Scientist: The binder, a nanobody, covers a mostly helical surface of an HPt domain-containing protein from Robiginitomaculaceae, where nonpolar side chains lie among polar and charged ones.

The target sequence is MNTQAIDFEHLNTYLGGEVSLIAEVFGLFKNQVEMWSKMMNADADDDSWASVMHSLKGSARAVGAARLAGLCAHGEELVGASNSPIRRAAHIDEIRFEIDRALIEIGRWEYRQTLASMRSGA

The starting nanobody is QVQLQESGGGLVQAGGSLRLSCVASGRTFSNPNTVWFRQAPGKERKFVAAIILGLPYYAESVKGRFTISRDNAKNTVHLQMNSLKPEDTAVYYCHSLDLDTDEQYWGKGTQVTVSS

In silico complex, binder last:
């Protein structure tokens, strides 16, 4: 099981190792998960539910949060005959836990960049 | 398999313009994050411009001169390069991450040469 919430190698590959671009992507992620977390609603109609799951999935992939992205992809399937507010509510709890893990790892990364900046005098 | 193709490079005089295109061949990208990089001879590949979650980003050296855009109908990302300088001479590469499939793809690059 992958215990890391953020796949930094995946990020570095597609962003070319550009620290400033990675920082922008992390800032976008924080804003987007805050917004989409507020919109998660187990009782939403299928289109609204799926749209929020889809948007969170994209945000997760943009930062290399593969486990979060997988949860959101499974959440997209909780529609139609598979629509169950109880299952959706449990799924929201799992998603919130993974968002928190990702935010913690992003915070650790940001702190390391701050320390590196102080050492170099940049 | 999806591959990216860059085009629109060439030789141009300083102050001129070029429009680069990055297009997927094969499948259509459904939700891409696309990054343009450039690499001058003997130098590291450097970020130029990107569309990340639908928003444009630019390296400081190109702000106000370059514009990145996406044509969803043609599944193409463009880089409009105006007021070109000799310092912009490089091979330009595009790279895409498809947010729906998590697949990453690189282009082969297109040469841009800006003469003084």
């Amino acid at each position: 099981m992958n215990t890391q919430a953020i796949d930094f190698e995946h990020l570095n590959t597609y962003l070319g190792g550009e620290v400033s671009l990675i920082a922008e992507v992390f800032g976008l992620f924080k804003n987007q998960v805050e917004m989409w977390s507020k919109m998660m609603n187990a009782d939403a109609d299928d289109d609204s539910w799926a749209s929020v799951m889809h948007s969170l999935k994209g945000s997760a992939r943009a930062v290399g949060a593969a486990r979060l992205a997988g949860l959101c992809a499974h959440g997209e399937e909780l529609v139609g005959a598979s629509n169950s507010p109880i299952r959706r509510a449990a799924h929201i709890d799992e998603i919130r836990f993974e968002i928190d893990r990702a935010l913690i790892e992003i915070g650790r990364w940001e702190y390391r960049q701050t320390l590196a900046s102080m050492r170099s005098g940049a | 398999q999806v591959q990216l193709q860059e085009s629109g490079g060439g030789l141009v005089q300083a102050g001129g313009s070029l429009r680069l295109s990055c297009v997927a061949s094969g499948r259509t990208f459904s939700n891409p994050n696309t990054v343009w990089f450039r690499q001058a001879p003997g130098k590291e590949r450097k970020f130029v411009a990107a569309i990340i979650l639908g928003l444009p980003y630019y390296a400081e050296s190109v702000k106000g001169r370059f514009t990145i855009s996406r044509d969803n109908a043609k599944n193409t990302v463009h880089l409009q390069m105006n007021s070109l300088k000799p310092e912009d001479t490089a091979v330009y590469y595009c790279h895409s991450l498809d947010l729906d499939t998590d697949e990453q793809y690189w282009g082969k690059g297109t040469q841009v040469t800006v003469s003084s």

Colleague: Positions are numbered sequentially along each chain, without an antibody numbering scheme. All the structures and outcomes here are computed, and none has been measured in an experiment.

Scientist: Take L97M in the nanobody's CDR3, where the leucine rests against target H10 and Y14. What happens?

Colleague: Predicted affinity decreases sharply, and the mutant has no reliable docked position. Methionine is also nonpolar, so the leucine's compact, branched shape may be what suits these rings.

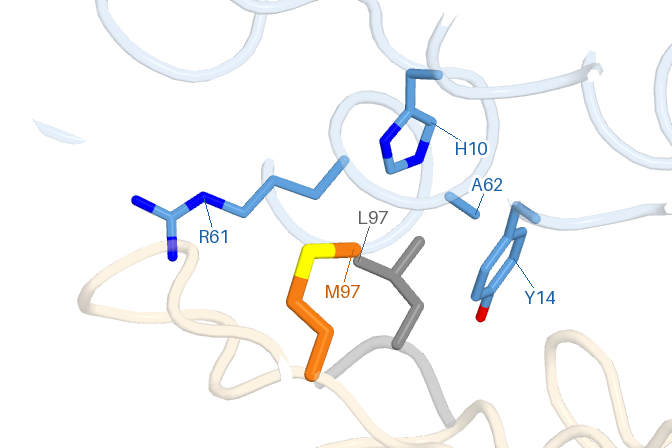
L97M is shown near target H10, Y14, R61 and A62, with the old side chain gray, the new one orange and target residues blue. Here and below, any dashes link polar atoms that lie close in one sampled model; the description keeps to bonds found in a majority of the models.

Scientist: What about L55R in CDR2? That leucine contacts target L28.

Colleague: It is computed to be very unfavorable, again without a trustworthy placement of the nanobody. A charge beside a nonpolar residue could be costly, but there are no dependable contacts to support that explanation.

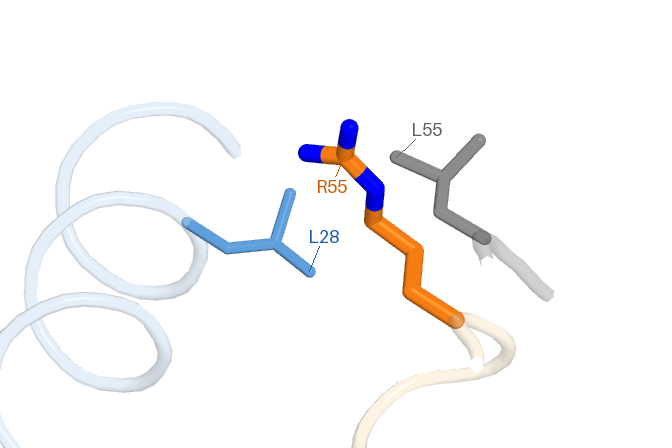
L55R is shown beside target L28.

Scientist: Also in CDR2, Y57F changes a tyrosine lying against target L21 and E24.

Colleague: Computed binding goes up, making this the best design so far. Phenylalanine keeps those contacts and adds target L28. Removing the hydroxyl probably suits a patch lined with leucines.

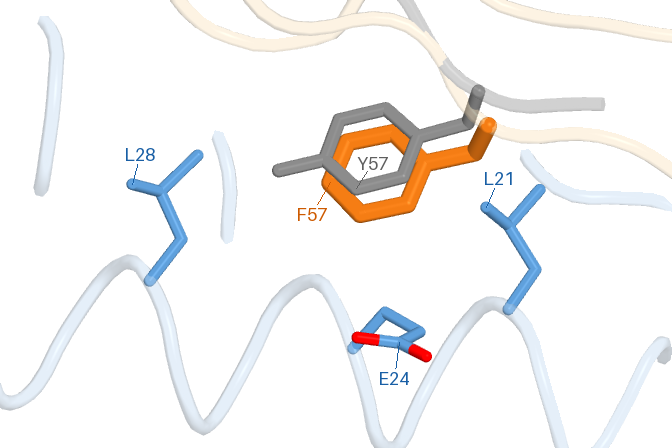
Y57F is shown with target L21, E24 and L28.

Scientist: Keeping F57, how does H95R fare? This CDR3 histidine leans on target Y14.

Colleague: Predicted affinity increases, so Y57F+H95R becomes the best design so far. Arginine touches target T13 and Y14 and hydrogen-bonds to the T13 backbone. Its length likely brings a donor within reach of that carbonyl.

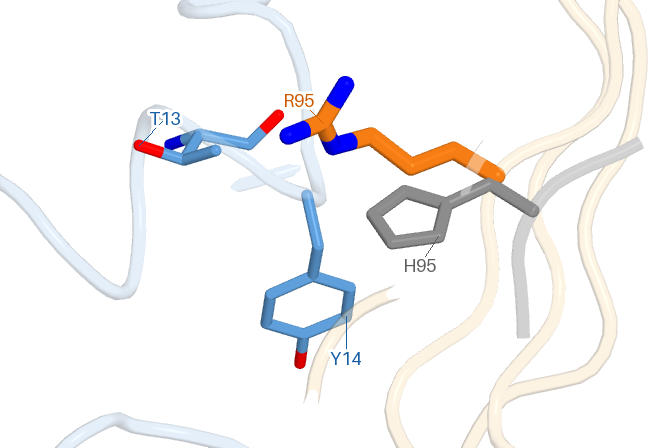
H95R is shown with target T13 and Y14.

Scientist: On that design, consider Q104D in CDR3. The glutamine lies against target H10, T13 and Y14, hydrogen-bonding to H10's side chain and the backbones of H10 and Y14.

Colleague: Computed binding goes down steeply. Aspartate only grazes H10. Elsewhere, binder V35 shifts from target L21 to Y14, and binder D102 loses its hydrogen bond to H10. The shorter, charged side chain seems unable to span the surface that glutamine covers.

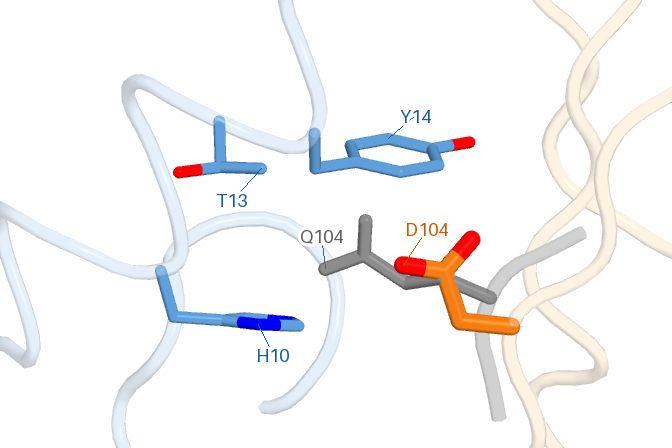
Q104D is shown with target H10, T13 and Y14.

Scientist: In CDR1, N33 just brushes target Y14 and A62. What does N33L do?

Colleague: It brings a large decrease in predicted affinity. Leucine settles against both residues, and binder I52 gains target L21. However, binder V35 loses L21, L53 loses target S59, and Q104 loses its bond to the H10 backbone. Fitting a leucine here apparently disturbs the surrounding interface.

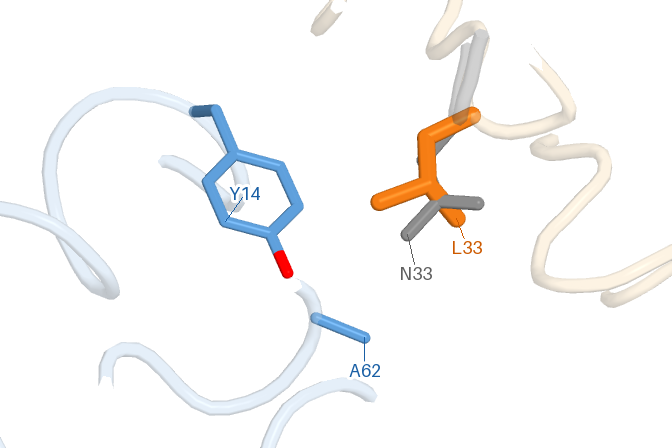
N33L is shown with target Y14 and A62.

Scientist: Suppose L55R is made on Y57F+H95R, where the leucine still touches target L28.

Colleague: This time computed binding is essentially unchanged, and the mutation is not kept. Arginine contacts L28 too, plausibly through its hydrocarbon stem. Its effect seems to depend on the rest of the design, though the contacts don't show why.

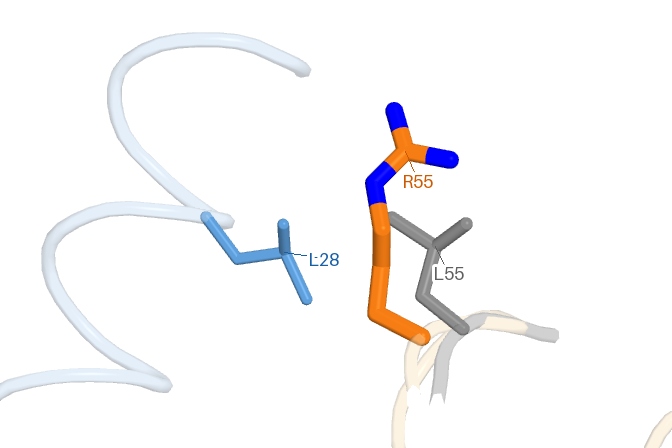
L55R is shown next to target L28.

Scientist: And D102G in CDR3? The aspartate hydrogen-bonds to target H10 and rests on target R61.

Colleague: It is computed to be roughly neutral, so D102 stays. Glycine hardly reaches either residue, which suggests that the aspartate's contacts bring little net benefit, perhaps because water serves it just as well.

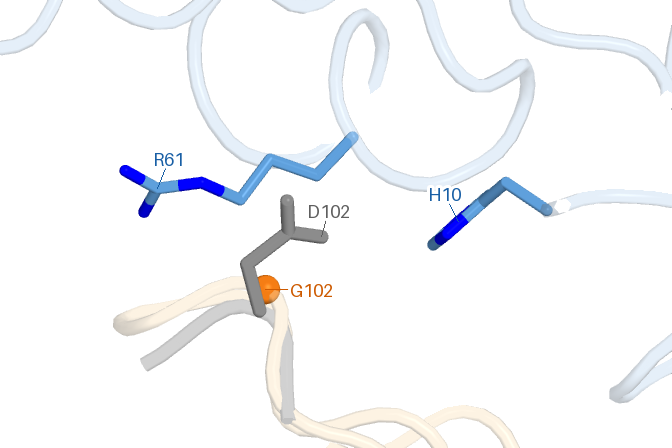
D102G is shown with target H10 and R61.

Scientist: In the best design so far, binder F57 sits against target E24 and L28. What comes of F57I?

Colleague: Computed binding goes up, and I57 is carried forward with R95. Isoleucine contacts target L21 and E24, while binder L53 loses touch with L28. A smaller, branched nonpolar group may fit beside L21 more comfortably than a ring.

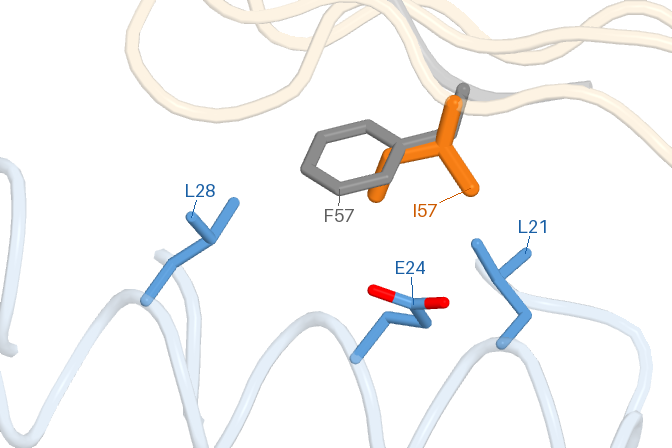
F57I is shown with target L21, E24 and L28.

Scientist: From there, take L99K in CDR3. The leucine covers target G58, R61 and A62, and its backbone hydrogen-bonds to R61.

Colleague: The mutation is computed to be strongly unfavorable. Lysine retains the backbone bond but otherwise touches only G58, and a hydrogen bond that binder N33 makes to target Y14 in the best design so far disappears. Poorer coverage is a likely cause, possibly compounded by a positive charge near R61.

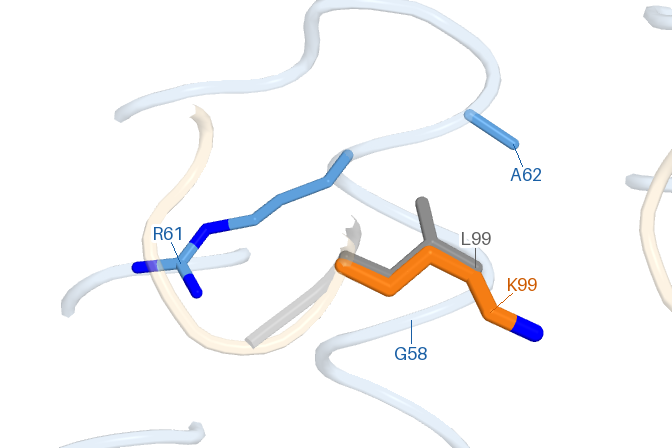
L99K is shown with target G58, R61 and A62.

Scientist: How about I57T, given that the isoleucine nestles against target L21 and E24?

Colleague: Predicted affinity decreases. Threonine makes only faint contact with either. It is branched like isoleucine but smaller and polar, so this patch appears to need enough nonpolar bulk.

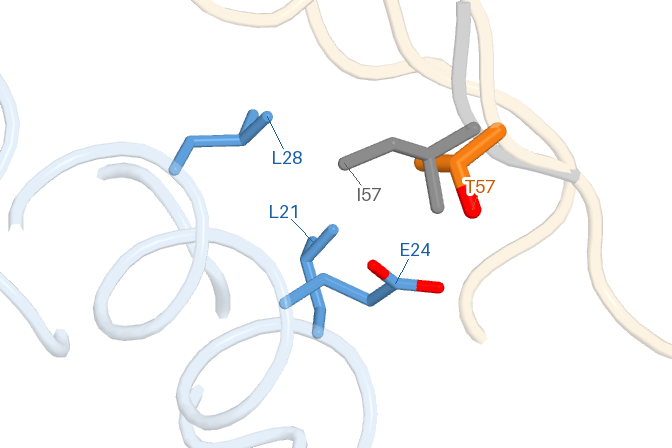
I57T is shown with target L21, E24 and L28.

Scientist: I52P changes a CDR2 isoleucine that contacts target V25 and L28. What is the prediction?

Colleague: Computed binding goes down drastically, and no convincing arrangement of the complex emerges. Proline has less reach, restricts the backbone and lacks an amide hydrogen, so it may distort CDR2 as well as give up nonpolar contact.

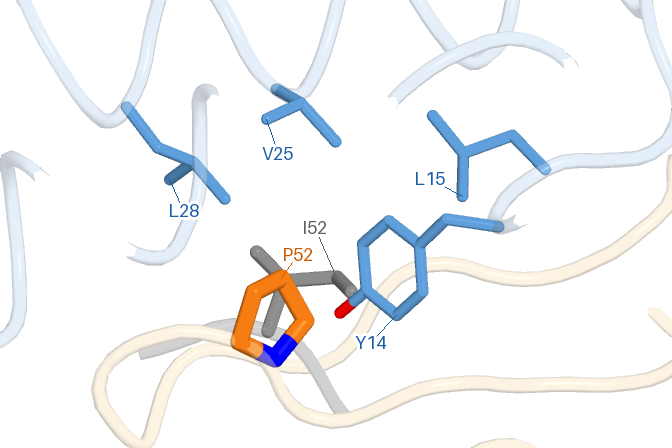
I52P is shown with target Y14, L15, V25 and L28.

Scientist: Next door, binder L53 touches target S59 and A62. What does L53Y do?

Colleague: It is computed to be unfavorable. Tyrosine keeps those contacts, adds target L28, F29 and Q32, and hydrogen-bonds to the S59 backbone, yet binder N33 loses its bond to target Y14. The larger ring may push the nanobody out of position, so touching more of the target need not help.

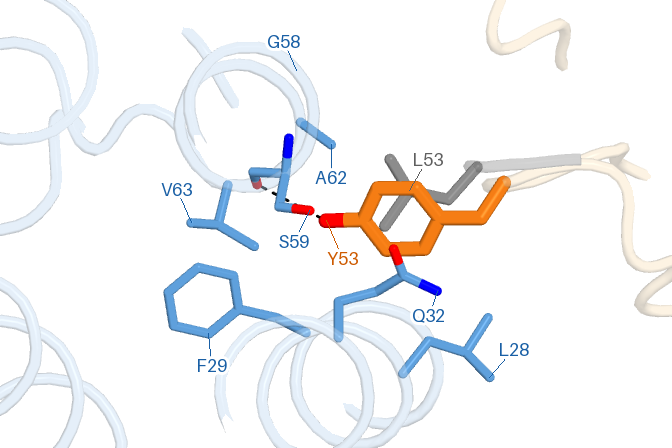
L53Y is shown with target L28, F29, Q32, G58, S59, A62 and V63.

Scientist: Then consider L99I, an isomer of the leucine that lies over target G58, R61 and A62.

Colleague: Predicted affinity decreases. The backbone bond to R61 survives, but the side chain touches only G58, and binder N33 again loses its bond to target Y14. Since this happens without any added charge, the position of the branch probably matters.

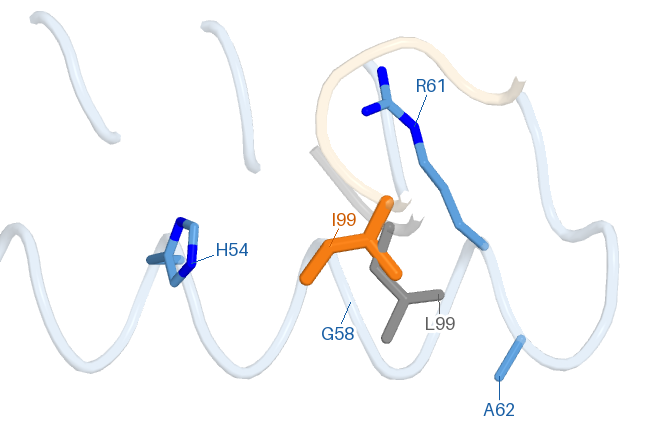
L99I is shown with target H54, G58, R61 and A62.

Scientist: What about N33S, replacing the asparagine that hydrogen-bonds to target Y14?

Colleague: Computed binding goes down. Serine keeps no consistent contact with the target and is presumably too short. Taken with the leucine mutant, this suggests that the position needs both a polar group and asparagine's reach.

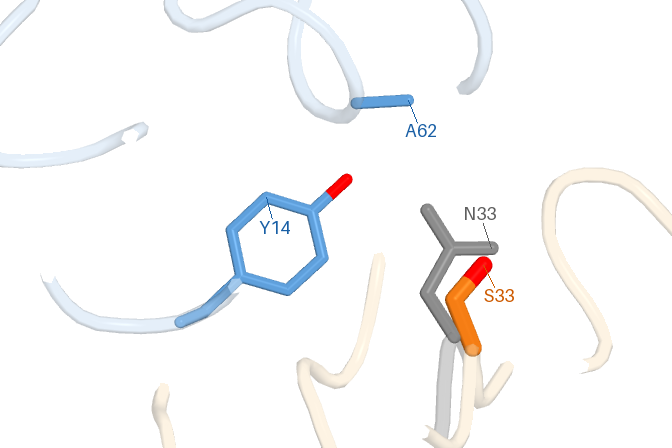
N33S is shown with target Y14 and A62.

Scientist: Binder Q104 still lies along target H10, T13 and Y14, with hydrogen bonds to H10. How does Q104M compare?

Colleague: Predicted affinity stays about level, and Q104 is retained. Methionine touches the same residues without the hydrogen bonds. Set beside the aspartate mutant, that implies a long, uncharged side chain matters more here than those bonds.

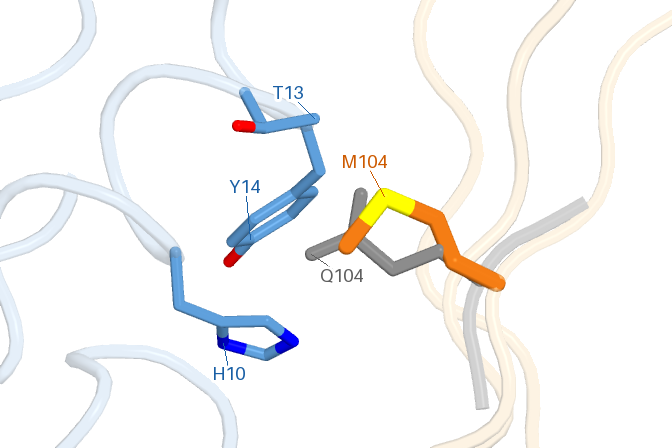
Q104M is shown with target H10, T13 and Y14.

Scientist: In CDR3, D100 hydrogen-bonds to target R61 through its backbone. What happens with D100P?

Colleague: That one is computed to be unfavorable. The backbone bond persists, but neighboring binder L99 loses contact with target A62. Proline may bend the loop enough to shift the leucine, and removing a negative charge near R61 could also contribute.

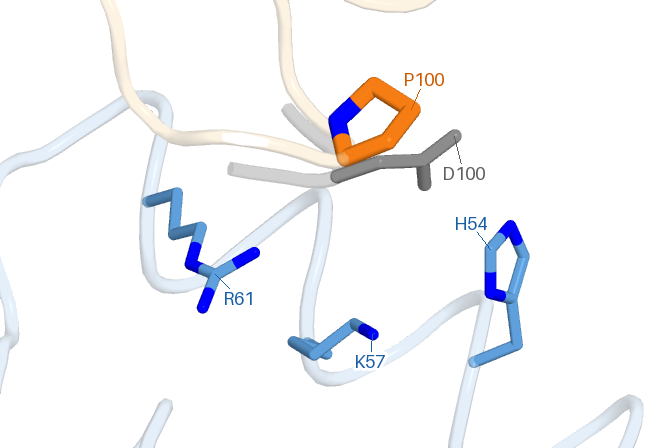
D100P is shown with target H54, K57 and R61.

Scientist: And L99F? The leucine has its backbone bond to target R61 and its contacts with G58, R61 and A62.

Colleague: Predicted affinity decreases greatly. Phenylalanine touches only R61, and the backbone bond is gone. The ring is probably too bulky to lie as leucine does against the surface formed by the small G58 and A62.

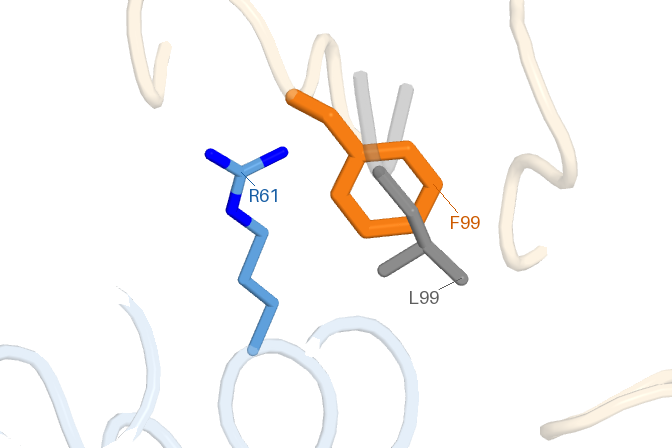
L99F is shown beside target R61, with the old binder laid onto the new pose.

Scientist: Which design comes out best overall?

Colleague: It is the starting nanobody with Y57I+H95R, position 57 having passed through phenylalanine. Its computed binding is far above that of the start, and its interface is predicted with confidence.

Its sequence is QVQLQESGGGLVQAGGSLRLSCVASGRTFSNPNTVWFRQAPGKERKFVAAIILGLPIYAESVKGRFTISRDNAKNTVHLQMNSLKPEDTAVYYCRSLDLDTDEQYWGKGTQVTVSS

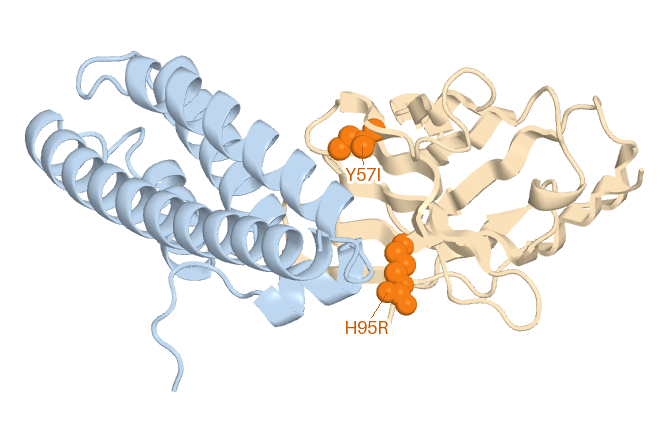
The whole final complex shows the target in pale blue and the binder in pale orange, with the side chains that differ from the start as orange spheres.

Scientist: So what does this target want from a binder?

Colleague: The predictions favor well-fitted nonpolar side chains supported by selected polar ones. On the binder, that means I52 against target V25 and L28, L53 against S59 and A62, and I57 against L21 and E24. Binder L97 rests on target Y14, while L99 covers G58, R61 and A62 and outperforms each replacement tried. Binder V35, F37 and F47 also meet the target between L15 and L21, though their importance is untested.

For polar contacts, the predictions favor binder R95 reaching the target T13 backbone, N33 bonding to Y14, and a CDR3 backbone that meets R61. Binder position 104 suits a long, uncharged side chain, and 102 appears tolerant.

They argue against proline at binder positions 52 and 100, aromatic rings at 53 and 99, and shorter side chains such as serine at 33, threonine at 57 or aspartate at 104. Arginine at 55 is neutral at best. Even nonpolar swaps such as N33L, L97M and L99I lower predicted affinity, so shape appears to count as much as chemical class.